# Side-chain replacements in a minibinder for a Streptomycetaceae ABC transporter

The target is an ABC transporter from Streptomycetaceae, possibly a single domain of it, and the binder is a helical miniprotein of 88 residues.

Target sequence: MGDIVRLTAVHKTYGRGNNRVRALDGVDIDFEAGTFTAIMGPSGSGKSTLLQCAAGLDRVDAGQVLLDGAPLHELSERSLTELRREHMGFIFQSFNLIPALTARQNVELPLRLAERPIDSVAIDRGLAEVGLAERGEHRPAELSGGQQQRVAIARALVTRPKVIFADEPTGALDSRTAREVLALLRGVVEEHGQTVIMVTHDPVAASYSQRVVFLADGKVTGELFEPTAETVALRMTALEPGGSGANPC

Starting binder sequence: MNWSKIFRKLMEGDDEEIIKALEELLEEIEELADDGFGKESAEELQEAIEFLQNMAYHHKDPEVKKMLQKIIKILHKIIVKFLKKKER

The site on the target mixes chemistries. Its helices supply nonpolar L109, P110 and L113 along with charged residues such as E77, R84, R85, R112 and R155. Strands contribute Y14, F90 and F92, while loops contribute L57, D58, E115 and the stretch from Q93 to L101.

All structures and binding effects described here are computed predictions, not measurements. Each candidate is made from the baseline, the best design so far, and is compared with it.

## Candidate 1: Q46→F

The first replacement puts phenylalanine in place of Q46, in binder helix 3. The starting design has no reliably predicted binding position, so the glutamine's contacts cannot be assigned.

The change is computed to be strongly favorable, and F46 enters the baseline. Its ring lies against target L109, L113 and R155. Leucines and the hydrocarbon stem of an arginine suit an aromatic side chain, and burying this surface probably gives the binder an anchor that polar glutamine does not provide.

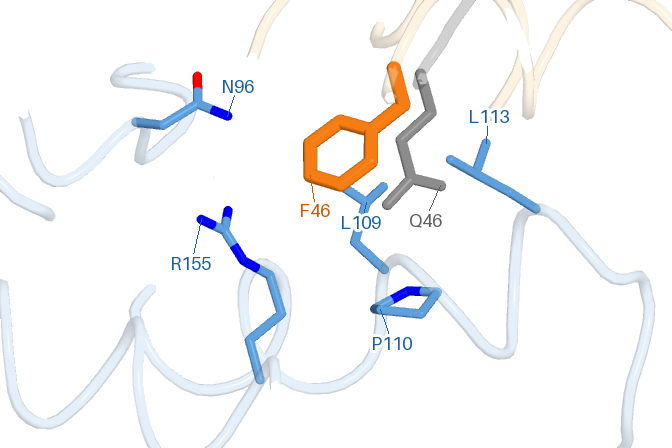
Q46→F is shown near target L109, L113 and R155, with the old side chain gray, the new one orange and target residues blue. Throughout, dashed lines are the polar contacts of just the one model drawn; a bond that most other predictions lack is treated as absent in the text.

## Candidate 2: E12→N and E43→W

Two binder glutamates are replaced together. E12, in helix 1, rests against target Y14. E43, in helix 3, contacts target R85, L113 and A114 and forms a salt bridge with R85.

Together the replacements are computed to be favorable, and both are carried forward. N12 only grazes target Y14 and G15. W43 gives up the salt bridge but lies against R85, P110 and L113, extending the nonpolar contact begun by F46 one helical turn away. Elsewhere, binder K39 reaches target E115, binder E50 pairs with R155, and binder Y57 takes over from Q53 against S94. The tryptophan is a plausible source of the gain, although this candidate alone cannot separate the two replacements.

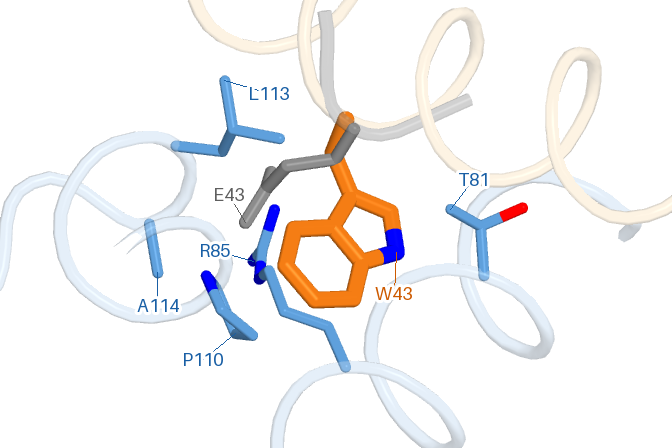
E43→W is shown with target R85, P110, L113 and A114.

## Candidate 3: M11→L

Binder M11, in helix 1, sits against target D58. Leucine replaces its flexible side chain with a branched one.

The computed effect is neutral, so the baseline keeps methionine. L11 touches the same aspartate, and binder E40 picks up a contact with target R78. Neither methionine nor leucine complements a carboxylate, which may explain why there is little to choose between them.

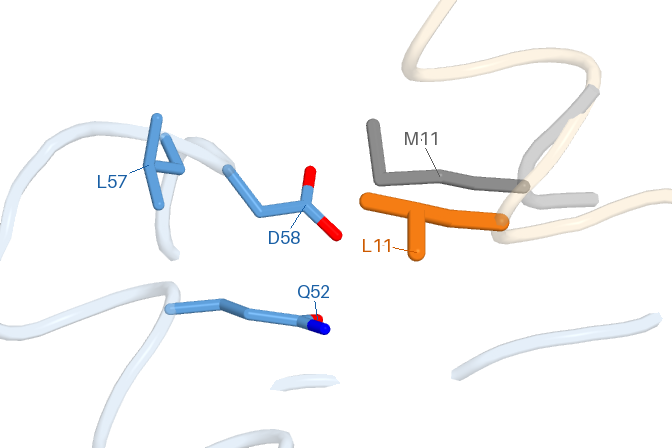
M11→L is shown with target Q52, L57 and D58.

## Candidate 4: E50→M

Methionine replaces binder E50 in helix 3. The glutamate contacts target F92, makes a backbone-mediated hydrogen bond with N96 and forms a salt bridge with R155.

Predicted binding is essentially unchanged, and E50 stays. M50 preserves the F92 contact and the hydrogen bond but loses the ion pair. Meanwhile binder F46 gains contact with target P110, and binder F51 with L57 and F92. Added nonpolar packing may offset the lost electrostatic attraction.

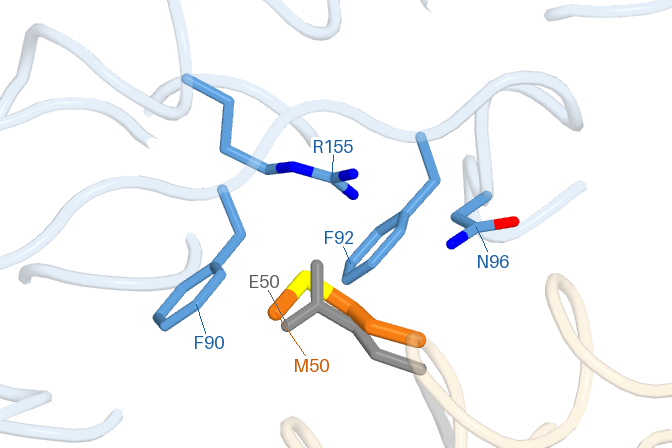
E50→M is shown with target F90, F92, N96 and R155.

## Candidate 5: I49→M

Binder I49, also in helix 3, has no persistent contact with the target. This candidate exchanges it for methionine.

The replacement is computed to be favorable, and M49 joins the baseline. It contacts target I98, while binder V80 replaces L83 against target L101. Isoleucine branches close to the backbone, whereas methionine is longer and more flexible. That extra reach probably lets it meet a nonpolar loop residue without introducing a polar group.

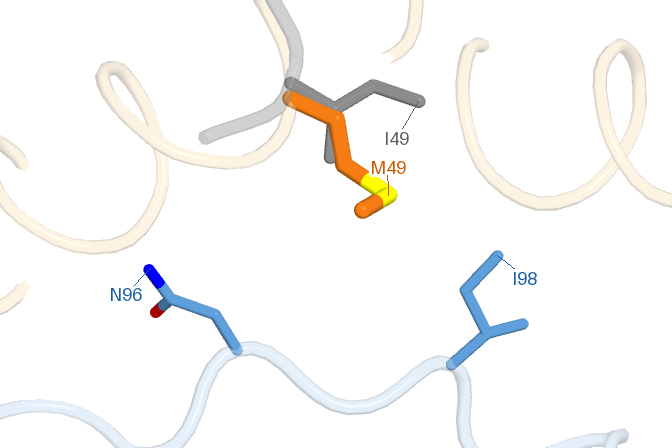
I49→M is shown with target N96 and I98.

## Candidate 6: M11→L with M49 present

Leucine is tried again at binder position 11. In the current baseline, M11 only brushes target Y14, Q52 and D58.

Once more the computed result is neutral, and M11 remains. L11 settles against D58, but a firmer contact between a hydrocarbon and a charged side chain probably offers little energy.

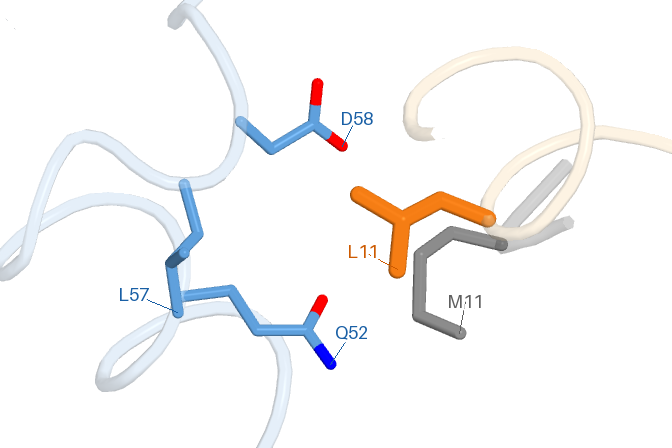
M11→L is shown beside target Q52, L57 and D58.

## Candidate 7: W43→E

This candidate returns binder position 43 to glutamate while retaining N12. The outgoing tryptophan lies against target R85, P110 and L113.

The reversal is computed to be strongly unfavorable, so W43 is kept. E43 recovers the salt bridge with R85 and touches L113 and A114, but loses P110. Binder E47 and L83 gain contacts with target R84 and L101, respectively, and binder E40 is no longer close to the like-charged target E82. These changes do not make up the loss.

Because only position 43 changes, the comparison isolates the value of the tryptophan. A broad ring covering proline, leucine and part of an arginine appears to be worth much more here than an ion pair. The contribution of N12 remains unknown.

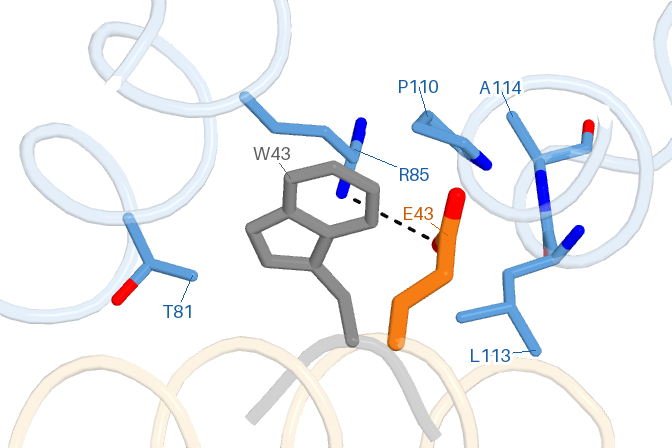
W43→E is shown with target R85, P110, L113 and A114.

## Candidate 8: E87→D

Binder E87, in helix 4, forms a salt bridge with target R112. Aspartate carries the same charge on a shorter side chain.

Shortening it is computed to make no appreciable difference, and the baseline retains E87. D87 still pairs with R112, presumably because the long arginine can accommodate either acid.

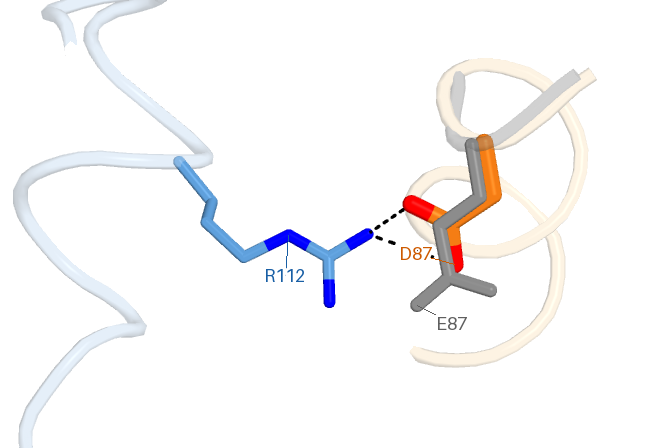
E87→D is shown with target R112.

## Candidate 9: S4→W and I79→Q

Binder S4, in helix 1, touches target E77 and hydrogen-bonds to it. Binder I79, in helix 4, lies against target I98. They become tryptophan and glutamine, respectively.

This pair is computed to be strongly unfavorable, and neither replacement is kept. W4 contacts target E77 and R84 but lacks the serine's hydrogen bond. Q79 still touches I98, now with a polar side chain, and binder M49 loses its own contact with I98. Binder M11 gains contact with target D58, and the close approach of binder E40 to target E82 disappears.

The penalty could come from placing a bulky ring among charged residues, from disrupting the nonpolar packing around I98, or from both. The pair does not distinguish these explanations.

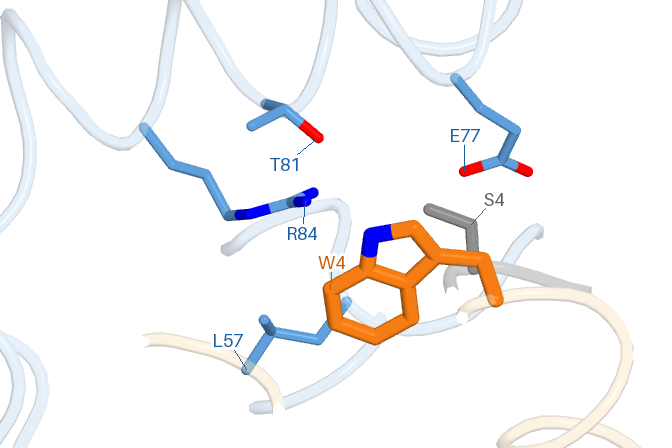
S4→W is shown with target L57, E77, T81 and R84.

## Candidate 10: Q53→E

Binder Q53, in helix 3, rests against target N96. Glutamate has nearly the same shape but adds a negative charge.

The computed outcome matches the baseline closely, and Q53 stays. E53 keeps the N96 contact, and binder F51 gains one with target F90. The new charge finds no salt-bridge partner, so the two side chains probably do much the same job.

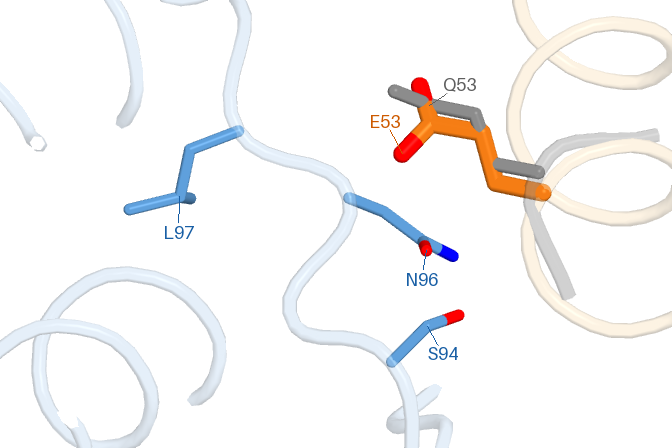
Q53→E is shown with target S94, N96 and L97.

## Candidate 11: H58→K

Lysine replaces binder H58, a helix 3 residue that makes only glancing contact with target Q93.

The replacement is computed to be neutral and is not adopted. K58 forms a salt bridge with target D167, and binder Q53 gains a backbone-mediated hydrogen bond with S94. The cost of ordering a flexible lysine and stripping water from both charges may cancel the attraction.

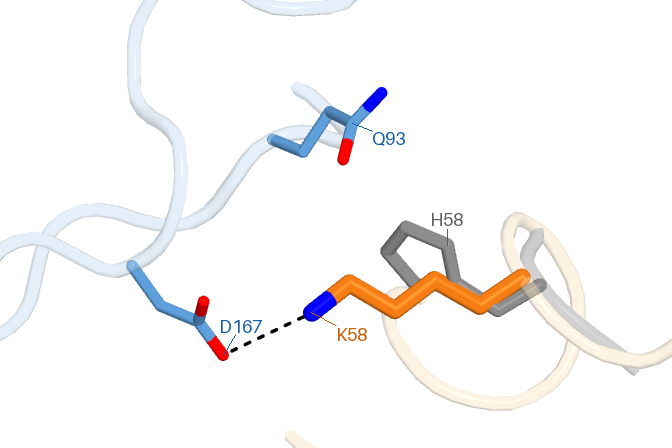
H58→K is shown with target Q93 and D167.

## Candidate 12: K84→E

This replacement reverses the charge of binder K84, in helix 4, which makes no lasting contact with the target.

Predicted binding hardly moves, and K84 is retained. E84 likewise finds no steady partner, consistent with a position outside the interface. Binder F51 gains contact with target F90, without a discernible benefit.

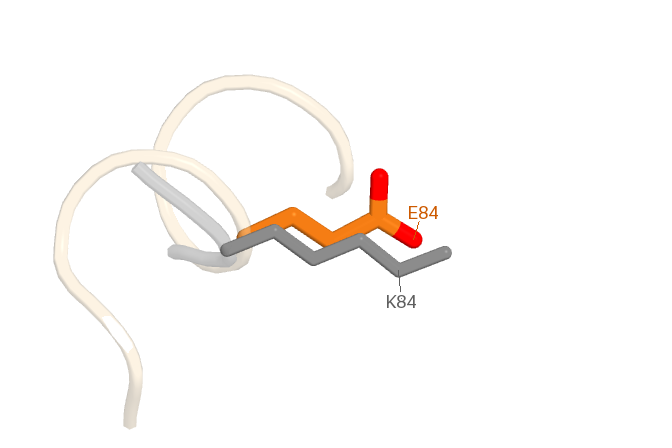
K84→E is shown with no target residue near enough to be drawn.

## Candidate 13: F51→W

Binder F51, in helix 3, lies against target L57 and F92. Tryptophan enlarges the aromatic side chain.

The larger ring is computed to be neither favorable nor unfavorable, so F51 stays. W51 keeps both contacts and also reaches target L51, Q52 and F90. Binder F7 and M11 now contact Q52, and binder N54 makes a backbone-mediated hydrogen bond with target S94. There is evidently room for either ring in the model, but the contacts do not explain why the added coverage brings no gain.

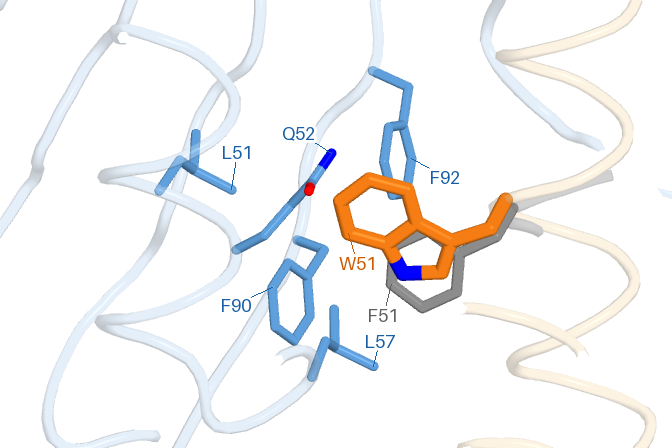
Binder F51→W is shown with target L51, Q52, L57, F90 and F92.

## Candidate 14: M11→L and K39→R

Leucine at binder position 11 is now combined with arginine at position 39, in helix 3. M11 lightly touches target Y14, Q52 and D58, while K39 rests against target E115.

The combination is computed to be neutral, leaving the baseline unchanged. L11 contacts Q52 and D58, and R39 adds a salt bridge to its contact with E115. Since M11→L alone has little effect, the new ion pair probably contributes little as well.

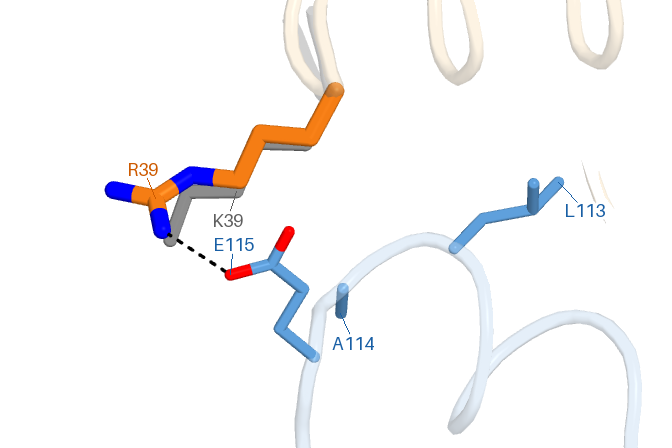
K39→R is shown with target L113, A114 and E115.

## Candidate 15: E87→Q

Glutamine removes the charge from binder E87, the salt-bridge partner of target R112, while preserving its length.

This too is computed to have little effect, and E87 remains. Q87 loses the salt bridge and only skims R112. With glutamate, aspartate and glutamine all comparable, this ion pair appears dispensable.

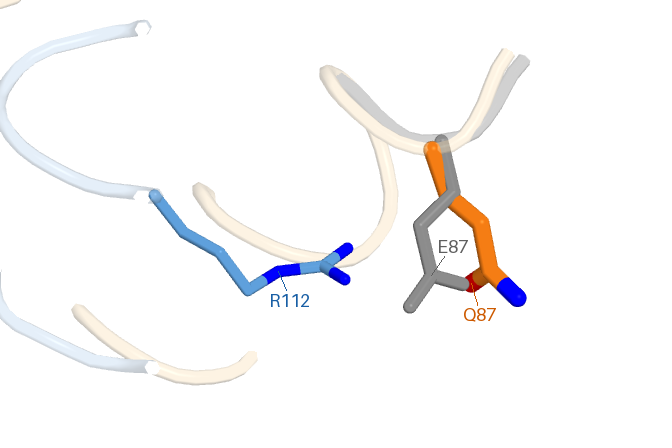
E87→Q is shown with target R112.

## The resulting design

The best design overall is candidate 5, which carries E12→N, E43→W, Q46→F and I49→M. It is computed to be far more favorable than the starting design, and its interface is predicted with confidence.

Final binder sequence: MNWSKIFRKLMNGDDEEIIKALEELLEEIEELADDGFGKESAWELFEAMEFLQNMAYHHKDPEVKKMLQKIIKILHKIIVKFLKKKER

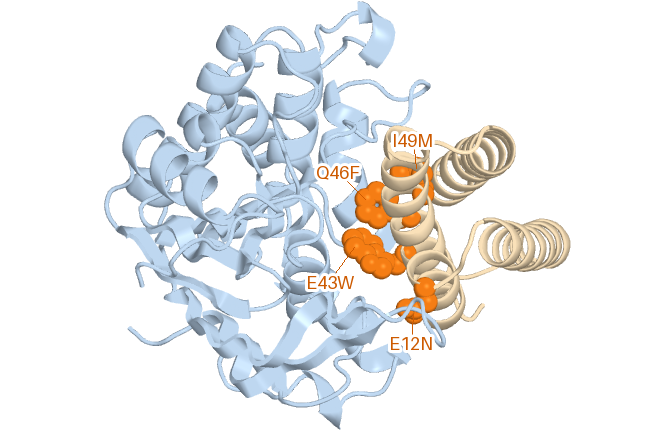
The final complex is shown with the target pale blue, the binder pale orange and the side chains that differ from the start as orange spheres.

## What this target wants from a binder

The predictions favor nonpolar coverage, supplied chiefly by binder helix 3. Aromatic side chains at positions 43 and 46 matter most: W43 against target R85, P110 and L113, and F46 against L109, L113 and R155. Position 49 benefits from a long, flexible nonpolar residue that reaches target I98. Position 51 accepts phenylalanine or tryptophan against L57 and F92. In helix 4, binder I79, V80, F82 and L83 extend the packing over target I98, L101, L113 and L109, although their individual contributions are not established.

Charge pairing appears secondary at the positions tested. Adding salt bridges at binder positions 39 and 58, or removing them at 50 and 87, leaves predicted binding about the same. Positions 11, 53 and 84 also tolerate the replacements tried.

The predictions argue against returning to glutamate at 43 or glutamine at 46, and against combining tryptophan at 4 with glutamine at 79. They favor keeping the small hydrogen-bonding S4 beside target E77 and the nonpolar I79 beside I98 until those two positions are examined separately.